We start with a nanobody that has no well-defined position on its target, the DNA-binding protein HU from Bacteroidota. Every structure and every judgment about binding here comes from computation, and nothing has been measured.

Here is the target: MTKAEVVKSIADTTGVDRQEVLQVVEAFMDTVKNAMSQGDNVYLRGFGSFVVKERAEKTARNISKQTTIIVPARKVPTFKPSKAFTAMIK

And here is the starting nanobody: QVQLQESGGGLVQAGGSLRLSCAASGRSVSDLVMGWYRQAPGKERELVATIFLTGLTVYADSVRGRFTIARDNAKNTVYLQMNSLNPEDTAVYYCNAEDLDDEGDRIIDYWGQGTQVTVSS

In silico complex, binder last:
């Protein structure tokens, strides 16, 4: 399902003009990205949370070269579904 | 802070009906994601029904067509109408509300104490 299909589905469901729906959908995505880049999480009841997780530094083996490498700590944007949302998935 | 109180459980014959109530306080049920879960002896707690903020409803396959979840905003109460009950429906039924915590920092679940439903054959 593409962004265009999402926008059409929302417009059909809400009766809101398709161009206005597109603008709101784009703004929602930008708002979430901007908040997360500043270290803020986004919490949406009945849906889930957009959170930044830190992945710890770890050691890994390069099998093709038989050497050990260090994978540095990094921040990863993540979506954590709410309990109610998770329960919908069979 | 949300407080939930279930009622309406009891003993019922197979094929019978019951209606569970969940009275909420501290928040309007129209602002909560409300649900019913159940736990039979020796089993994990499982979803029965959810009503989302938009009014979308979701049911477990085992209860679809027999159970109905509904909101009553005037009484600040969520109901579970249970029809065509069978012994496999025997469990403790829990009301659930999904909301933000007091600081608004995360999604949290609130639970009632549960009400026993027993379906005799």
């Amino acid at each position: 399902m593409t962004k265009a299909e999402v926008v059409k589905s929302i417009a059909d469901t809400t009766g809101v003009d398709r161009q206005e729906v597109l603008q709101v959908v784009e703004a929602f995505m930008d708002t979430v990205k901007n908040a997360m880049s500043q270290g803020d999480n986004v919490y949406l009841r009945g849906f889930g949370s957009f959170v930044v997780k830190e992945r710890a530094e770890k050691t890994a083996r390069n099998i093709s070269k038989q050497t050990t490498i260090i994978v540095p700590a990094r921040k990863v944007p993540t979506f954590k579904p709410s309990k109610a949302f998770t329960a919908m998935i069979k | 802070q949300v407080q939930l109180q279930e009622s309406g459980g009891g003993l019922v014959q197979a094929g019978g009906s019951l209606r569970l109530s969940c009275a909420a306080s501290g928040r309007s049920v129209s602002d909560l994601v409300m649900g019913w879960y159940r736990q039979a002896p020796g089993k994990e707690r499982e979803l029965v029904a959810t009503i989302f903020l938009t009014g979308l409803t979701v049911y477990a396959d085992s209860v679809r067509g027999r159970f109905t979840i509904a909101r009553d905003n005037a009484k600040n109460t969520v109901y579970l109408q249970m029809n065509s009950l069978n012994p496999e429906d025997t469990a403790v039924y829990y009301c659930n509300a999904e909301d933000l915590d007091d600081e608004g920092d995360r999604i949290i679940d609130y639970w009632g104490q549960g009400t026993q439903v027993t379906v005799s054959s």

Residues are numbered sequentially along each chain, without an antibody numbering scheme. Each round changes the best design so far, which we will call the template.

## Round 1: Leu100 and Asp105

We begin in the binder's CDR3 loop, changing leucine 100 to alanine and aspartate 105 to glutamate. Neither has contacts we can trust. The modelled interaction gets weaker, and the placement stays too uncertain to say why.

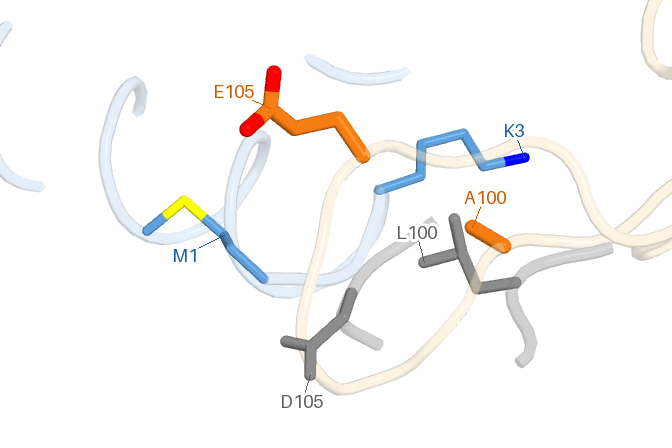
Leucine 100 to alanine and aspartate 105 to glutamate, with the old binder overlaid on the new pose: old side chains are gray, new ones orange, and target Met1 and Lys3 blue. Only one of the repeated predictions is pictured each time, with dashes for its possible hydrogen bonds; the discussion ignores those that don't recur across predictions.

## Round 2: Leu100

From the same unsettled start, we change leucine 100 to methionine. This is predicted to diminish binding. A more flexible hydrophobic side chain still leaves us without a reliable pose.

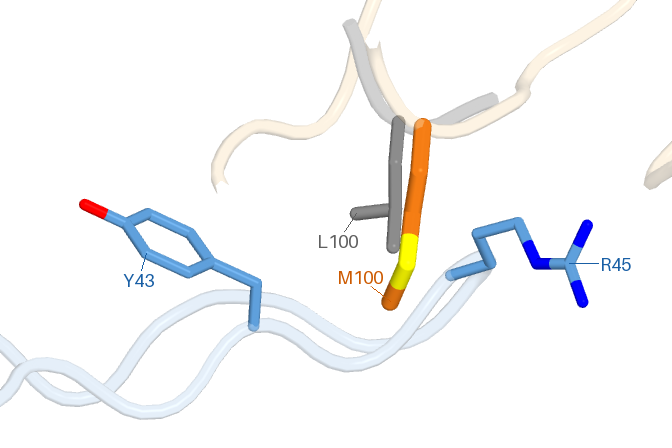
Leucine 100 to methionine, with target Tyr43 and Arg45.

## Round 3: Arg106

Next comes arginine 106 to tyrosine, at another CDR3 position with no known partner. Trading the charge for an aromatic ring is computed to be unfavorable. The pose remains unresolved, and we keep the template.

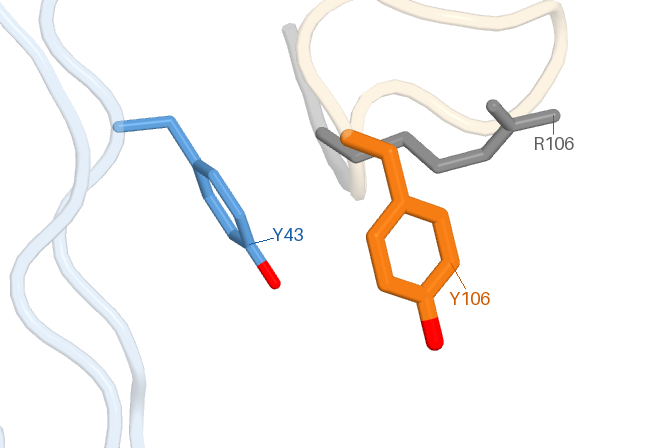
Arginine 106 to tyrosine, with target Tyr43.

## Round 4: Phe52, Leu53, Leu100 and Ile107

In CDR2 we change phenylalanine 52 to threonine and leucine 53 to isoleucine, and in CDR3, leucine 100 to threonine and isoleucine 107 to asparagine. Their original contacts are unknown. The modelled interaction weakens. Losing hydrophobic surface may matter, but there is no dependable structure to check.

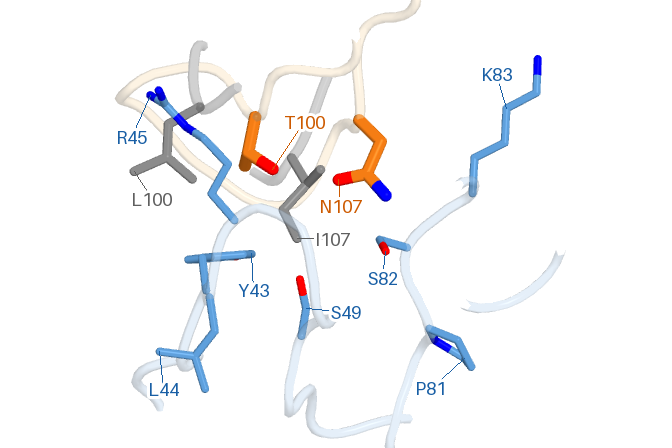
Isoleucine 107 to asparagine and leucine 100 to threonine, with target residues including Tyr43, Arg45 and Ser82.

## Round 5: Arg27, Leu53, Glu98 and Ile107

Still without contacts to read, we change arginine 27 to glutamate in CDR1, leucine 53 to aspartate in CDR2, and glutamate 98 to asparagine and isoleucine 107 to histidine in CDR3. Together they are predicted to diminish binding. No clear pose emerges, and we cannot single out a cause.

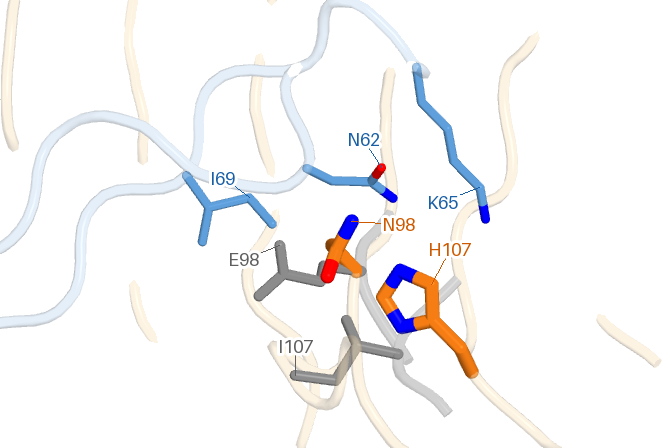
Glutamate 98 to asparagine and isoleucine 107 to histidine, with the old binder overlaid on the new pose and target Asn62, Lys65 and Ile69.

## Round 6: Thr50, Phe52, Leu100 and Ile107

The unplaced starting design now receives threonine 50 to asparagine and phenylalanine 52 to alanine in CDR2, plus leucine 100 to asparagine and isoleucine 107 to leucine. The set is computed to be unfavorable, again with no trustworthy interface to explain it.

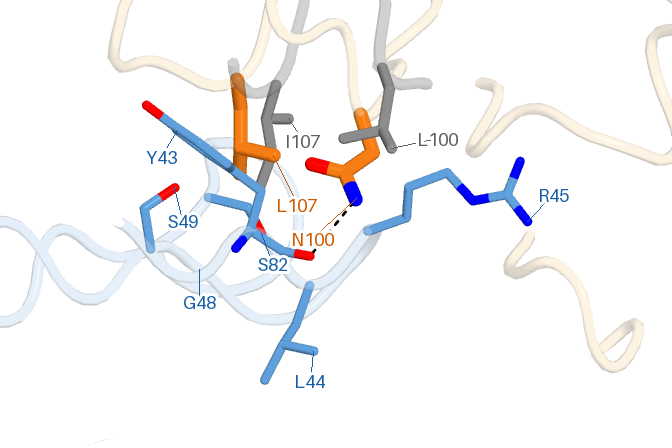
Isoleucine 107 to leucine and leucine 100 to asparagine, with target residues including Tyr43, Leu44 and Arg45.

## Round 7: Leu100

Now we change leucine 100 to asparagine alone, with the leucine's contacts still undefined. The modelled interaction gets stronger, and we have a new template.

A credible pose appears, with binder Asn100 hydrogen bonding to the backbone of target Tyr43. The amide probably provides an anchor that leucine and methionine cannot. This same change was present in round 6, where its companions apparently outweighed it.

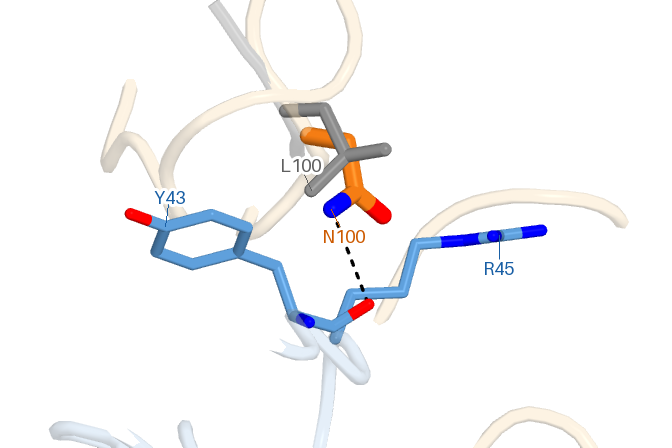
Leucine 100 to asparagine, with target Tyr43 and Arg45.

## Round 8: Gly104

We change glycine 104 to phenylalanine, at a CDR3 position that just grazes target Tyr43. This is predicted to boost binding, so we carry it forward.

The ring itself finds no lasting contact. Binder Asn100, however, now rests against target Tyr43 and Arg45 and hydrogen bonds to the Arg45 backbone, while binder Asp105 loses its backbone hydrogen bond to Tyr43. The benefit may come from a rearranged loop.

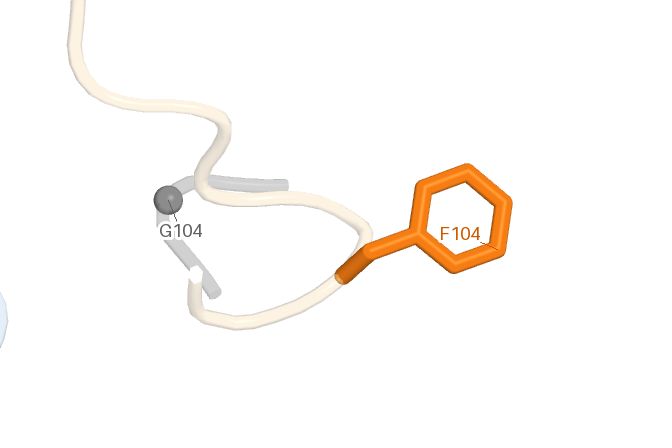
Glycine 104 to phenylalanine, with the old binder overlaid on the new pose and no target residue near enough to draw.

## Round 9: Phe104

With that ring making no steady contact, we change phenylalanine 104 to threonine. The change is computed to be favorable and joins the template.

Thr104 only brushes target Tyr43. Binder Asn100 regains its hydrogen bond to the Tyr43 backbone and shifts its bond with target Arg45 from backbone to side chain. Binder Arg106 now lies against Tyr43, which loses its packing with Asn100 and a hydrogen bond with binder Asp102. Again, position 104 seems to act through loop shape.

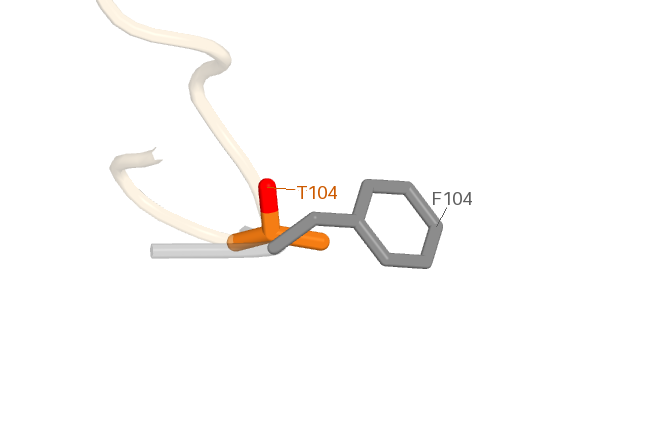
Phenylalanine 104 to threonine, with no target residue near enough to draw.

## Round 10: Asn100

Binder Asn100 bonds to the target's Tyr43 backbone and both bonds to and leans on target Arg45. We change asparagine 100 to glutamine. The modelled interaction gets much weaker, so asparagine stays.

Gln100 keeps the backbone bond but loses its hold on Arg45. The amide is the same, so the extra length probably spoils the fit.

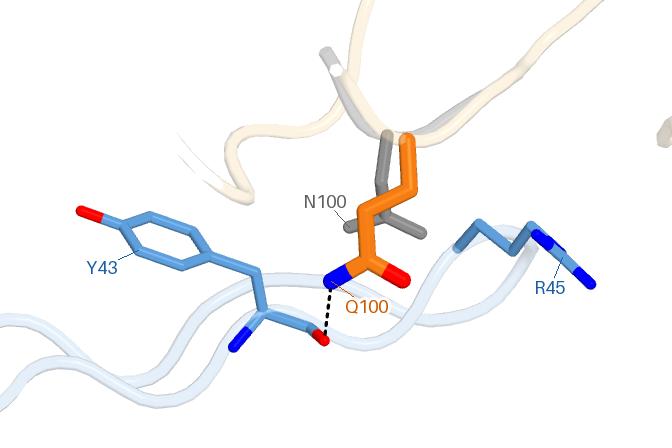
Asparagine 100 to glutamine, with target Tyr43 and Arg45.

## Round 11: Asp102 and Asp105

In CDR3 we change aspartate 102 to proline and aspartate 105 to glycine. The former has no stable partner, and the latter rests on target Tyr43. Predicted binding gets a boost, and both changes enter the template.

Pro102 makes no steady contact either, and Gly105 only skims Tyr43, so contacts do not explain the gain. Proline and glycine often suit turns, and may help the loop bend.

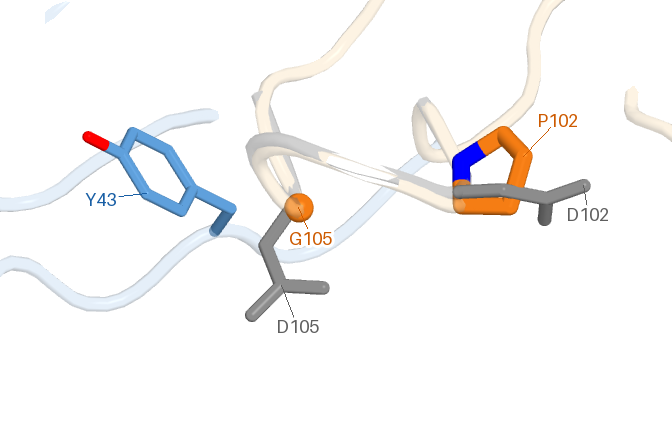
Aspartate 105 to glycine and aspartate 102 to proline, with target Tyr43.

## Round 12: Leu56

Over in CDR2, we change leucine 56 to phenylalanine, where the leucine has no consistent target contact. The modelled interaction is essentially unchanged, and the template stands. The larger side chain reaches target Met88, but that contact apparently adds little.

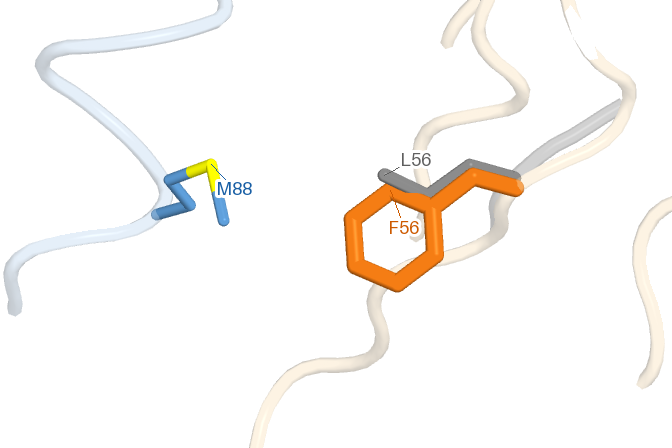
Leucine 56 to phenylalanine, with target Met88.

## Round 13: Arg27

The binder's Arg27, in CDR1, sits near another positive charge, target Arg45. We change arginine 27 to aspartate. This is predicted to diminish binding sharply, and we keep the arginine.

You might expect opposite charges to help, yet the binder loses its defined pose altogether. The contacts do not explain this; perhaps Arg27 supports the binder's own loop structure.

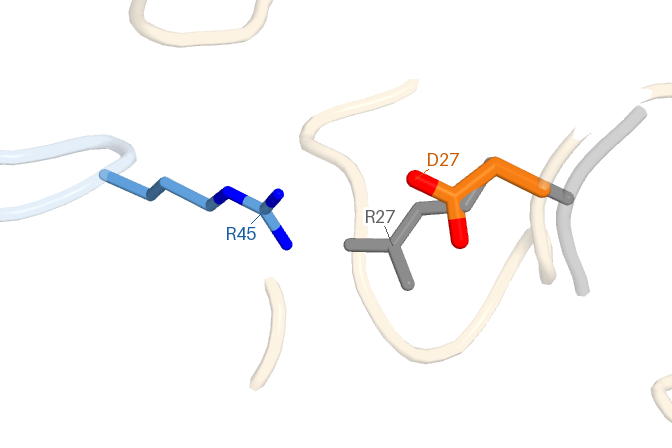
Arginine 27 to aspartate, with target Arg45.

## Round 14: Leu56, Arg106, Ile108 and Asp109

We combine leucine 56 to phenylalanine with CDR3 changes: arginine 106 to glutamate, isoleucine 108 to valine and aspartate 109 to asparagine. Arg106 lies against target Tyr43 and Asp109 against target Lys83, while the others lack steady contacts. The combination is computed to be favorable and becomes the template.

Glu106 and Asn109 keep those partners, Val108 has none, and Phe56 only grazes target Met88. The binder's framework Tyr37 gains contact with target Ala87. Removing a positive charge at 106 might suit this basic surface, but no single change can take the credit.

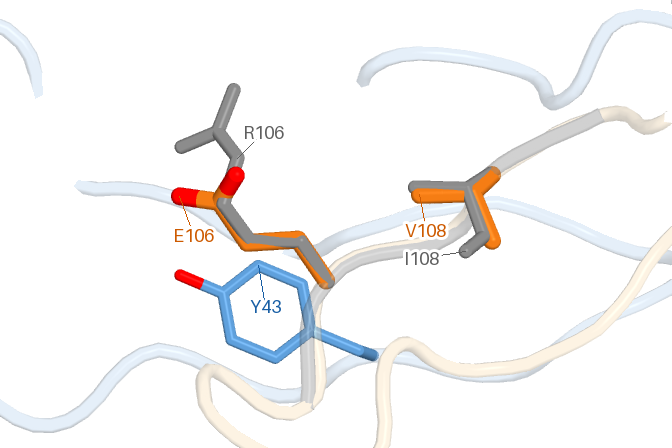
Arginine 106 to glutamate and isoleucine 108 to valine, with target Tyr43.

## Round 15: Val58, Asp99, Asn100 and Asn109

We change valine 58 to alanine, aspartate 99 to glycine, asparagine 100 to aspartate and asparagine 109 to aspartate. Val58, in CDR2, touches target Met88. Asp99 forms a salt bridge with target Arg45, which Asn100 also bonds to and rests on, and Asn109 meets target Lys83. The modelled interaction becomes far weaker, and the set is dropped.

Ala58 and Asp109 keep their partners, but Gly99 and Asp100 scarcely reach Arg45. Binder Leu53 leaves Arg45 too, and binder Ile107 leaves target Ser82. A new salt bridge from binder Asp31 to Arg45 and closer packing of binder Phe56 on Met88 do not compensate. The loosened grip on Arg45 is a plausible cause.

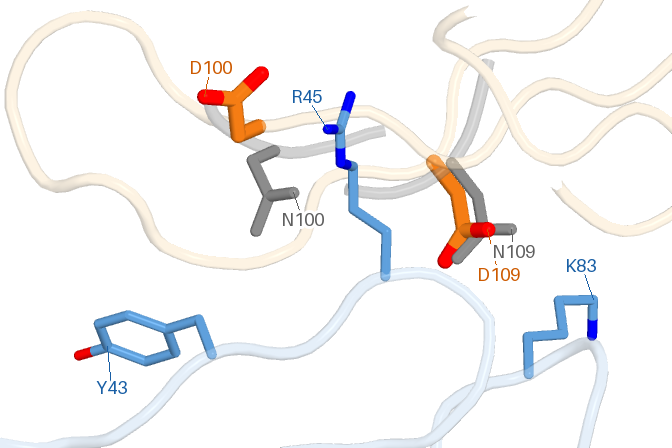
Asparagine 100 to aspartate and asparagine 109 to aspartate, with target Tyr43, Arg45 and Lys83.

## Round 16: Asn100

We change asparagine 100 to aspartate alone, replacing the amide that bonds to and lies against target Arg45. This is computed to be unfavorable, so Asn100 remains.

Asp100 keeps the packing and forms a salt bridge with Arg45. Placing another negative charge beside binder Glu98 and Asp99 may cost more than that bridge returns.

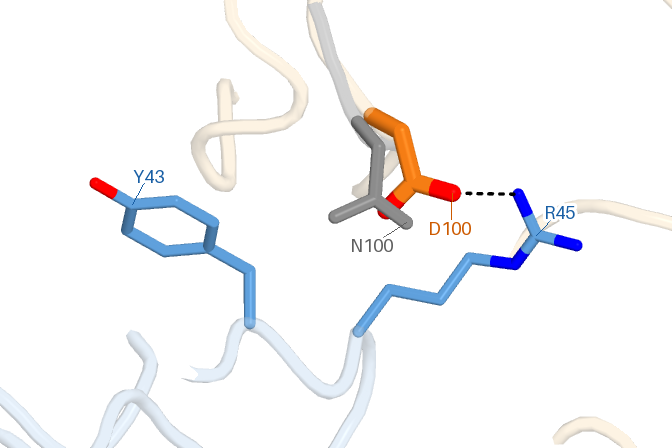
Asparagine 100 to aspartate, with target Tyr43 and Arg45.

## What this target wants

The best design is the template from round 14, with a confidently predicted interface and a modelled interaction far stronger than at the start. It carries the new residues Phe56, Asn100, Pro102, Thr104, Gly105, Glu106, Val108 and Asn109.

Its sequence is: QVQLQESGGGLVQAGGSLRLSCAASGRSVSDLVMGWYRQAPGKERELVATIFLTGFTVYADSVRGRFTIARDNAKNTVYLQMNSLNPEDTAVYYCNAEDNDPETGEIVNYWGQGTQVTVSS

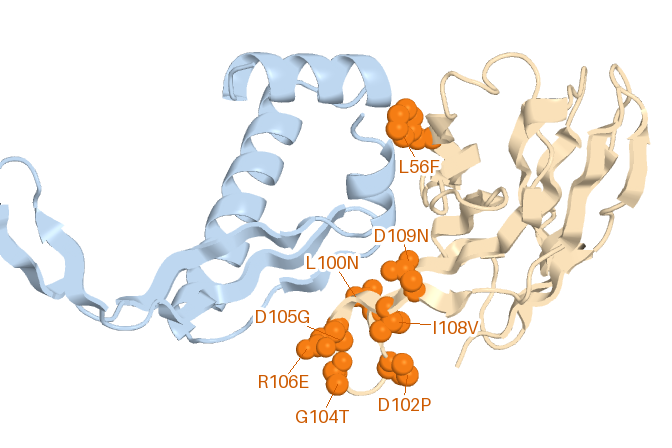
The whole final complex, with the target pale blue, the binder pale orange, and side chains that differ from the start as orange spheres.

The predictions favor a binder that surrounds target Arg45, using a salt bridge from Asp99, packing from Leu53 and Ile107, and hydrogen bonds from Asn100 and the Asp31 backbone. Binder Glu98 bonds to target Ser82 and the backbones of Gly46, Lys83 and Ala84. The binder's hydrophobic and aromatic Tyr37, Leu47, Phe52, Val58 and Trp111 cover the target helix from Lys83 to Met88, and binder Asp61 pairs with target Lys90. Most of these roles come from the modelled structure and are not tested individually.

The clearest predicted preference is for a short, neutral amide at binder position 100. The predictions also favor threonine at 104, and proline at 102 together with glycine at 105, probably for loop shape. They argue against a longer, hydrophobic or acidic side chain at 100, and against replacing Arg27 with an acid simply because a target arginine is nearby.